# Side-chain replacements in a nanobody directed at Nocardia dihydrofolate reductase

The starting design is a 124-residue nanobody modelled against dihydrofolate reductase from Nocardia. All structures and changes in binding described here are computed, not measured.

Starting design: QVQLQESGGGLVQAGGSLRLSCAASGRTSSIVGMGWFRQAPGKEREFVAAVVWFRGFRYYADSVKGRFTISRDNAKNTVFLQMNSLKPEDTAVYYCAGLERIGFPTDESNYDYWGKGTQVTVSS

Target: MRKVIAAFKISADGKYGGPDGYADWVESWPEDFGSWLTTQIDACVLGAEFYPLYEQYWSQVEAAPDEIHPFSGRMPTAEDVEWSGFAAKTPHYVVSKTLKSVTWPNTRILPDLDAVAAMKREPGKDIYLIGGPSIAGAAIDAGLVDELRLIVYPLIVGDGKPLFSSAARHAMQLHTIEQLPEGRLSMVYGIGQ

Numbering runs sequentially along each chain, without an antibody scheme. Residues belong to the binder unless assigned to the target.

The nanobody sits across a target helix and nearby loop. In CDR2, W53 and F54 lie against the helix at target L53, R58 forms a salt bridge with target D20, and Y59 hydrogen-bonds to the backbone of target P70. V32 of CDR1 and I102 of CDR3 span helix and loop, while F104 covers target I68 and P70.

## CDR2 and CDR3 around the target loop

The first variant combines F to Y at position 57 with G to A at 103, and is predicted to bind tighter than the starting design. Y57 retains the contact with target S72 and adds target F71, while A103, like the glycine, only grazes the loop. Added aromatic packing may help, although neither replacement is tested alone. This variant becomes the parent sequence, which is kept until another improves on it.

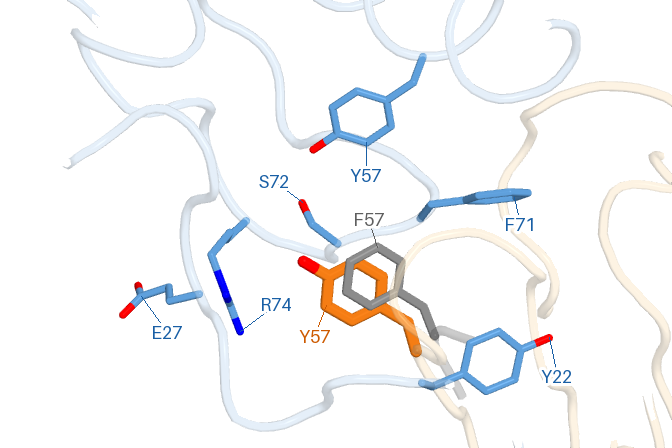
F to Y at position 57, with the old side chain gray, the new one orange, and target residues including F71 and S72 blue. Only one of the repeated predictions is pictured each time, with dashes for its possible hydrogen bonds; the discussion ignores those that don't recur across predictions.

Replacing G with I at position 56 and F with Y at 104 greatly weakens predicted binding. In the parent, G56 brushes target Y22 and F104 rests on target I68, H69 and P70. The variant cannot be placed reliably, so crowding at 56 or a poorly accommodated hydroxyl at 104 remains conjecture.

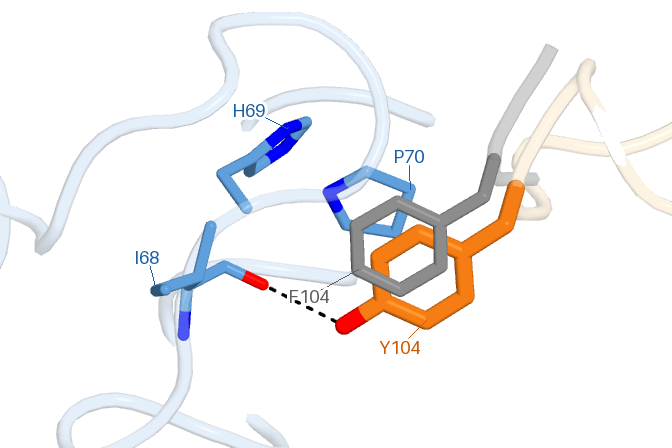
F to Y at position 104, beside target I68, H69 and P70.

For I to L at position 102 with F to Y at 104, the prediction is much weaker binding than the parent sequence. I102 fits between the target helix and loop, its backbone hydrogen-bonded to target Q56. Leucine branches differently and may fit poorly, but no dependable pose emerges, and Y104 is again a possible cause.

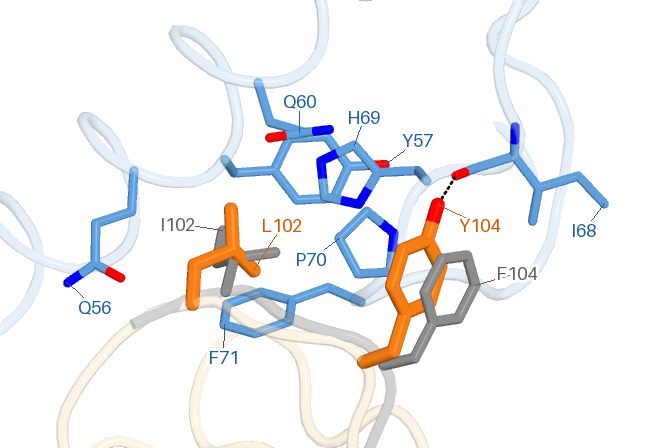
I to L at position 102 and F to Y at 104, near target Q56, P70 and F71.

Applied together, R to H at position 58, R to N at 101, F to M at 104 and P to F at 105 strongly disfavor modelled binding. The new geometry is uncertain. Histidine is unlikely to preserve the salt bridge to target D20, and CDR3 gives up both an aromatic contact and a shape-restraining proline.

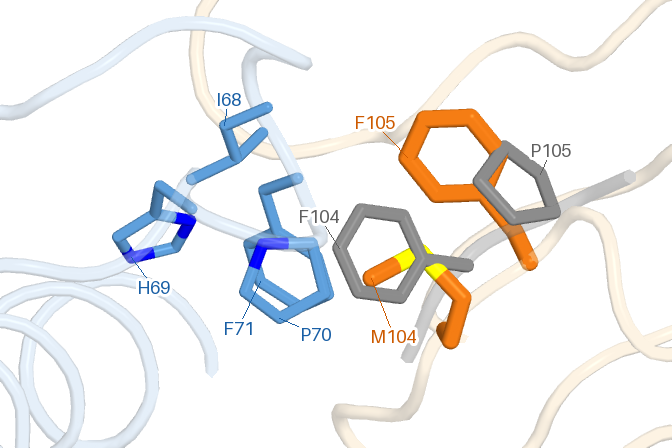
F to M at position 104 and P to F at 105, with target I68 through F71.

With V to I at position 52 and R to F at 101, computed affinity declines sharply. V52 touches target F71, whereas R101 only skims target Q56 and F71. Extra hydrophobic bulk may crowd this area, though there is no trustworthy pose to show it.

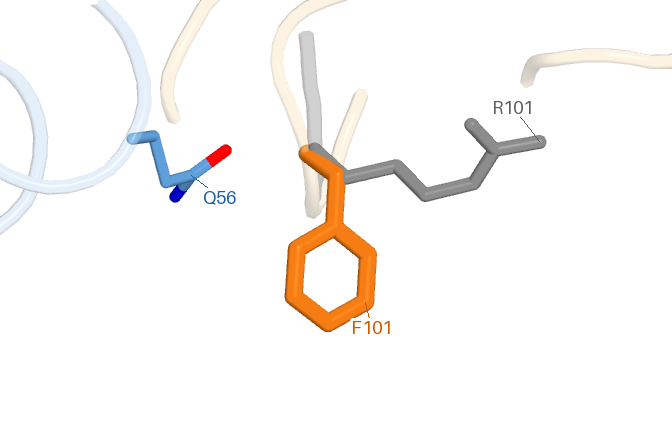
R to F at position 101, overlaid on the parent pose near target Q56.

## The CDR2 face and its polar edge

The variant with R to M at position 55 and R to N at 58 is predicted to bind more weakly than the parent sequence. M55 loses the arginine's hydrogen bond to the backbone of target E27, and N58 trades the salt bridge with target D20 for contact with target Y22. Framework R72 also loses its hydrogen bond to target Y22. New packing by neighbouring aromatics apparently does not compensate.

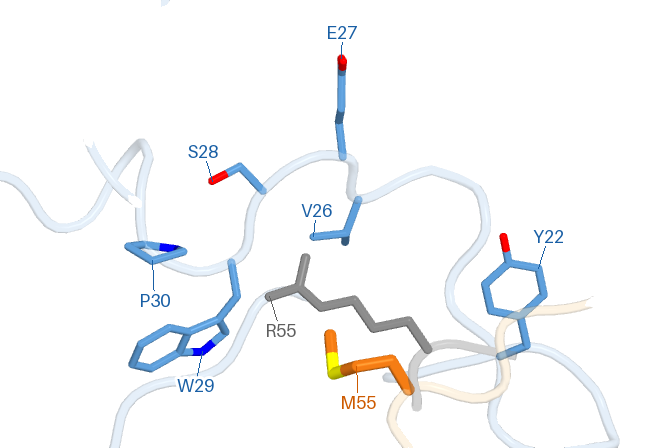
R to M at position 55, near target Y22, V26 and E27.

Combining R to G at position 55, Y to W at 57, Y to V at 59 and F to V at 104 greatly weakens predicted binding. All four original residues engage the target, Y59 through hydrogen bonds to the backbone of target P70 and F71. No clear binding mode remains, plausibly because so many contacts are disturbed together.

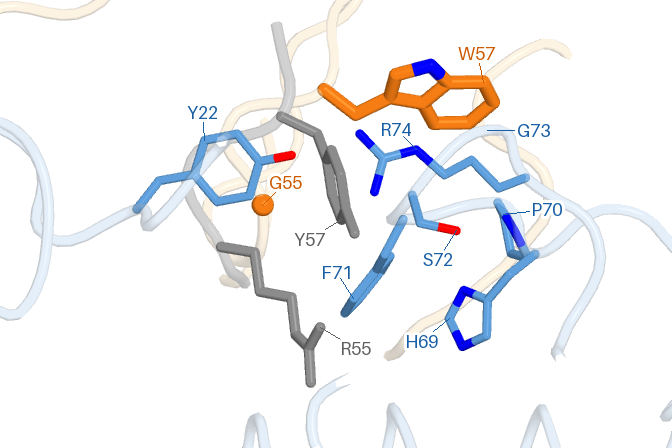
Y to W at position 57 and R to G at 55, with target Y22, F71 and S72.

For F to Y at position 54 with Y to E at 59, predicted binding is much reduced. F54 lies against target L53, Y57 and F71. Glutamate at 59 removes a ring and could bring negative charge near backbone carbonyls, but the unresolved pose leaves the cause open.

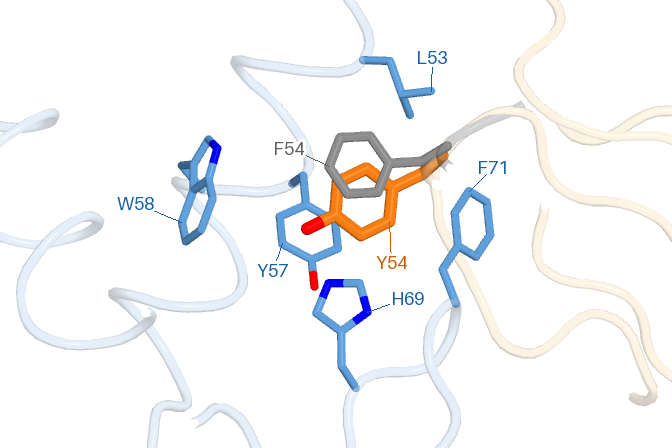
F to Y at position 54, overlaid on the parent pose near target L53, Y57 and W58.

Applied to the parent sequence, V to I at position 51 and G to E at 56 strongly disfavor modelled binding. Both original residues make only glancing contact with target Y22, and the variant has no reliable placement, so contacts explain little. Both replacements of G56 accompany large losses, suggesting that CDR2 may need glycine there.

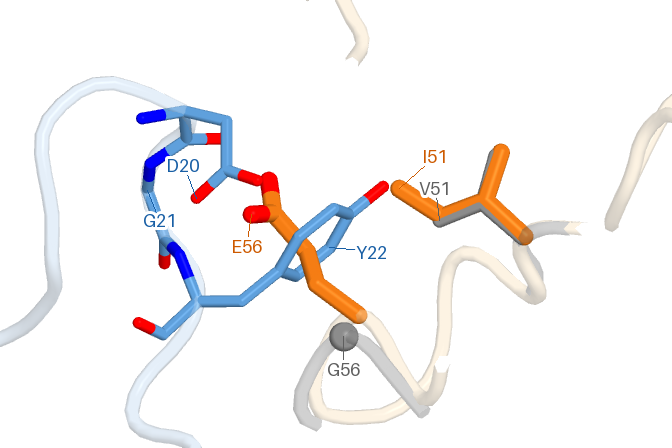
G to E at position 56 and V to I at 51, overlaid on the parent pose near target D20, G21 and Y22.

With F to Y at position 54, Y to F at 57, R to N at 58 and Y to F at 59, computed affinity falls far below the parent's. The new contacts cannot be established. Every ring is retained, but the charge facing target D20 and the hydroxyls at 57 and 59 are gone, which may account for the loss.

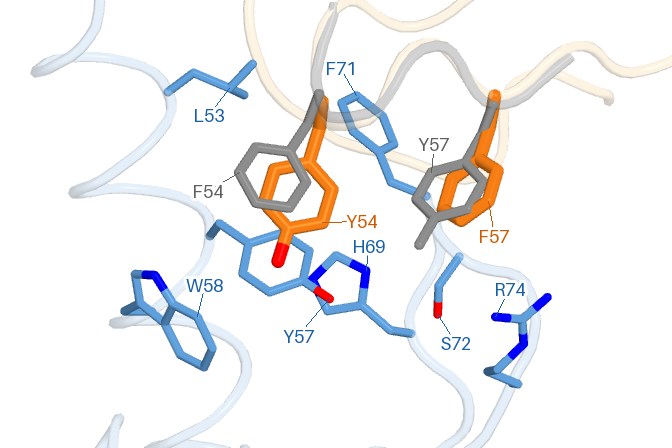
F to Y at position 54 and Y to F at 57, overlaid on the parent pose near target L53, F71 and S72.

The variant carrying Y to K at position 57 and R to V at 101 is expected to bind far more weakly. Its pose is uncertain, but lysine presumably cannot reproduce the flat surface that binder Y57 presents to target F71 and S72.

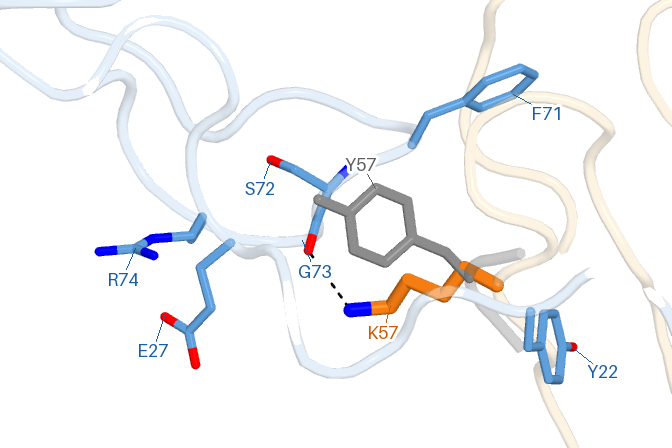
Y to K at position 57, near target F71, S72 and R74.

## CDR2 against the target helix

Replacing F with L at position 54 and Y with G at 59 severely weakens predicted binding. One lost ring contacts target L53, Y57 and F71, and the other lies along the target loop. Either loss could explain why the variant finds no convincing pose.

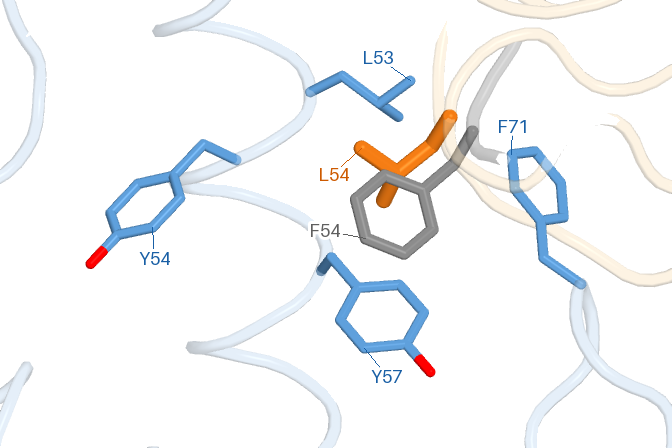
F to L at position 54, overlaid on the parent pose with target L53, Y54, Y57 and F71.

For F to L at position 54 with E to Y at 100, the prediction is again much weaker binding, with no dependable pose. E100 scarcely reaches target Q56. Both L54 variants fare badly, consistent with a need for a ring among the target's aromatics, though neither isolates it.

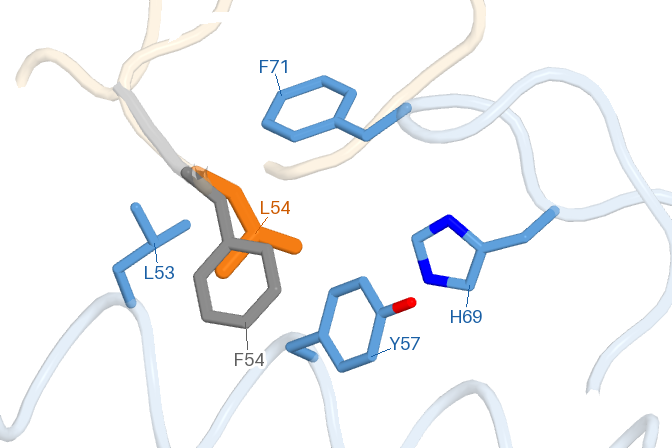
F to L at position 54, overlaid on the parent pose with target L53, Y57, H69 and F71.

Applied to the parent sequence, F to Y at position 54 and R to L at 55 strongly favor modelled binding. Binder Y54 keeps the phenylalanine's contacts and adds target F50 and Y54. L55 gives up the hydrogen bond to target E27 and lightly touches target G21 through A23 and F50, while binder Y57 gains target Y22. Broader aromatic packing may outweigh the polar contacts lost at 55 and framework R72. The earlier Y54 variants both kept R55 and replaced Y59, so context appears to matter. Both replacements are carried forward.

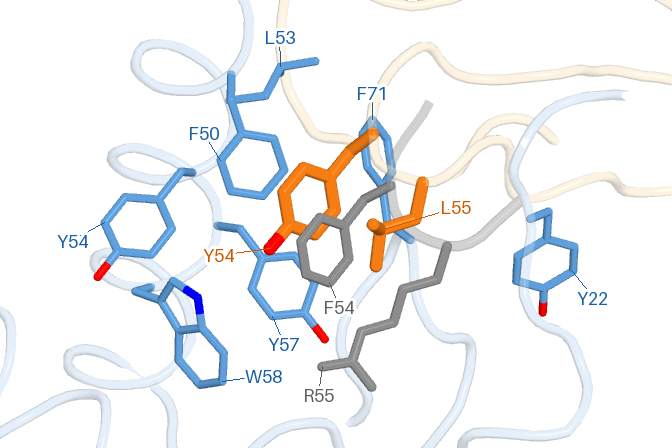
F to Y at position 54 and R to L at 55, with target F50, Y54 and W58.

With Y to F at both positions 54 and 57, computed affinity drops steeply relative to the new parent sequence. F54 contacts the same residues as the tyrosine, F57 exchanges target Y22 for target Y57, and I102 loses target L53 and its backbone hydrogen bond to target Q60. Only two hydroxyls are removed, so at least one appears important.

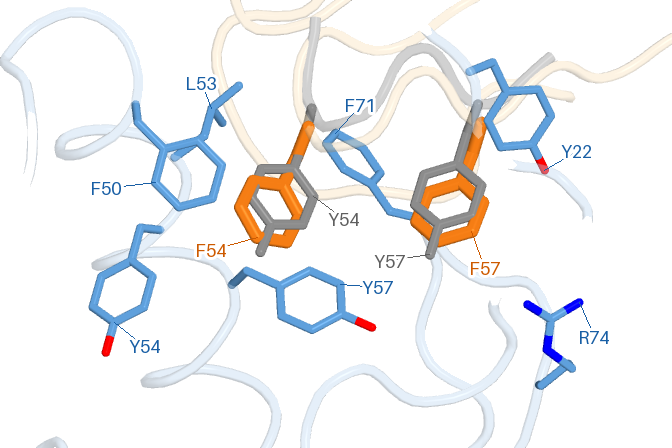
Y to F at positions 54 and 57, with target Y22, F50, Y57 and F71.

## The three CDRs between helix and loop

The variant with V to I at position 32 and F to M at 104 is predicted to bind far more weakly. I32 adds target F71 to its contact with target L53, but M104 retains only target P70, losing target I68 and H69. I102 again loses target L53 and its hydrogen bond. Reduced coverage of the loop is a plausible cause.

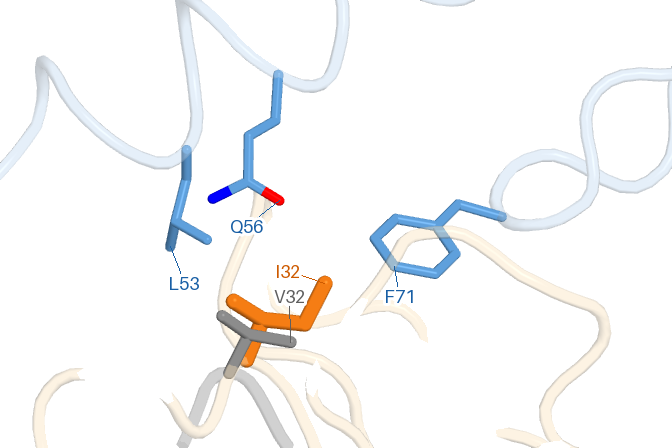
V to I at position 32, near target L53, Q56 and F71.

Combining Y to F at positions 54 and 57, R to I at 58 and F to L at 104 greatly weakens predicted binding. No reliable structure results. The variant repeats the unfavorable removal of two hydroxyls, and also discards the charge paired with target D20 and the ring covering target I68 through P70.

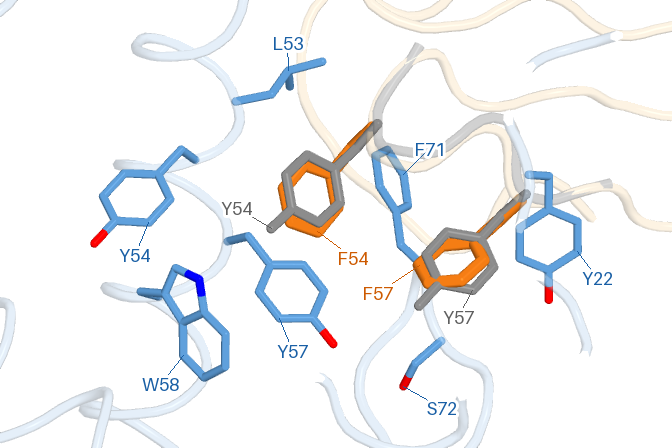
Y to F at positions 54 and 57, overlaid on the parent pose near target Y22, W58 and F71.

For G to A at position 33, E to D at 100, R to D at 101 and I to V at 102, predicted binding is improved relative to the parent sequence. A33 and D100 make no persistent target contact, and D101 only grazes target Q56 and F71. V102 keeps target Q56, Q60, P70 and F71 but loses target L53 and Y57 and the backbone hydrogen bond. Y59 shifts its hydrogen bonding from the backbone of target F71 to that of target P70 and G73, and V32 regains target F71. These mixed changes do not clearly explain the gain. All four replacements are retained.

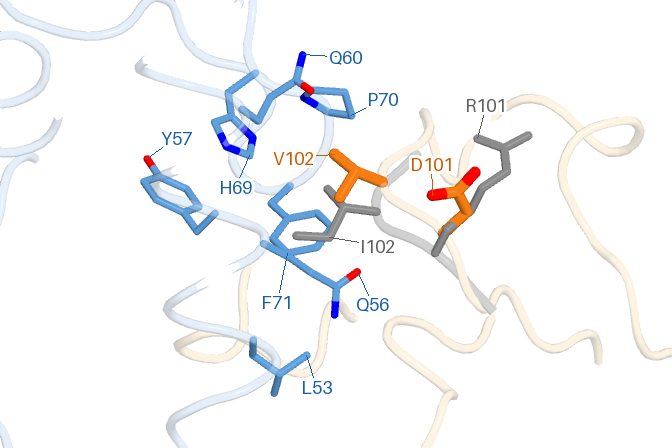
I to V at position 102 and R to D at 101, near target Q56, Q60, P70 and F71.

## The whole interface

This last variant is the best design, with a confidently modelled interface and far stronger predicted binding than the start. Its new residues are A33, Y54, L55, Y57, D100, D101, V102 and A103.

Final design: QVQLQESGGGLVQAGGSLRLSCAASGRTSSIVAMGWFRQAPGKEREFVAAVVWYLGYRYYADSVKGRFTISRDNAKNTVFLQMNSLKPEDTAVYYCAGLDDVAFPTDESNYDYWGKGTQVTVSS

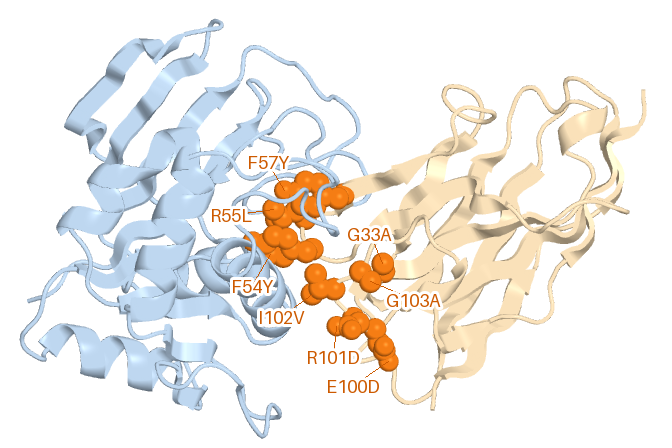
The final complex, with the target pale blue, the binder pale orange, and side chains that differ from the start as orange spheres.

The predictions favor an aromatic CDR2 face with polar anchors. Tyrosine at 54 nestles among target F50, L53, Y54, Y57 and F71 and, in the final model, hydrogen-bonds to target W58, with leucine beside it at 55. Tyrosines at 57 and 59 supply packing and backbone hydrogen bonds along the target loop, and arginine at 58 pairs with target D20. Compact, branched side chains at 32, 52 and 102 surround target F71, while phenylalanine at 104 covers target I68 through P70.

The predictions disfavor variants that remove the rings at 54, 57 or 59, strip the hydroxyls from both 54 and 57, or replace G56, R58, Y59 or F104. Because every variant changes several residues, each of these positional preferences remains an inference.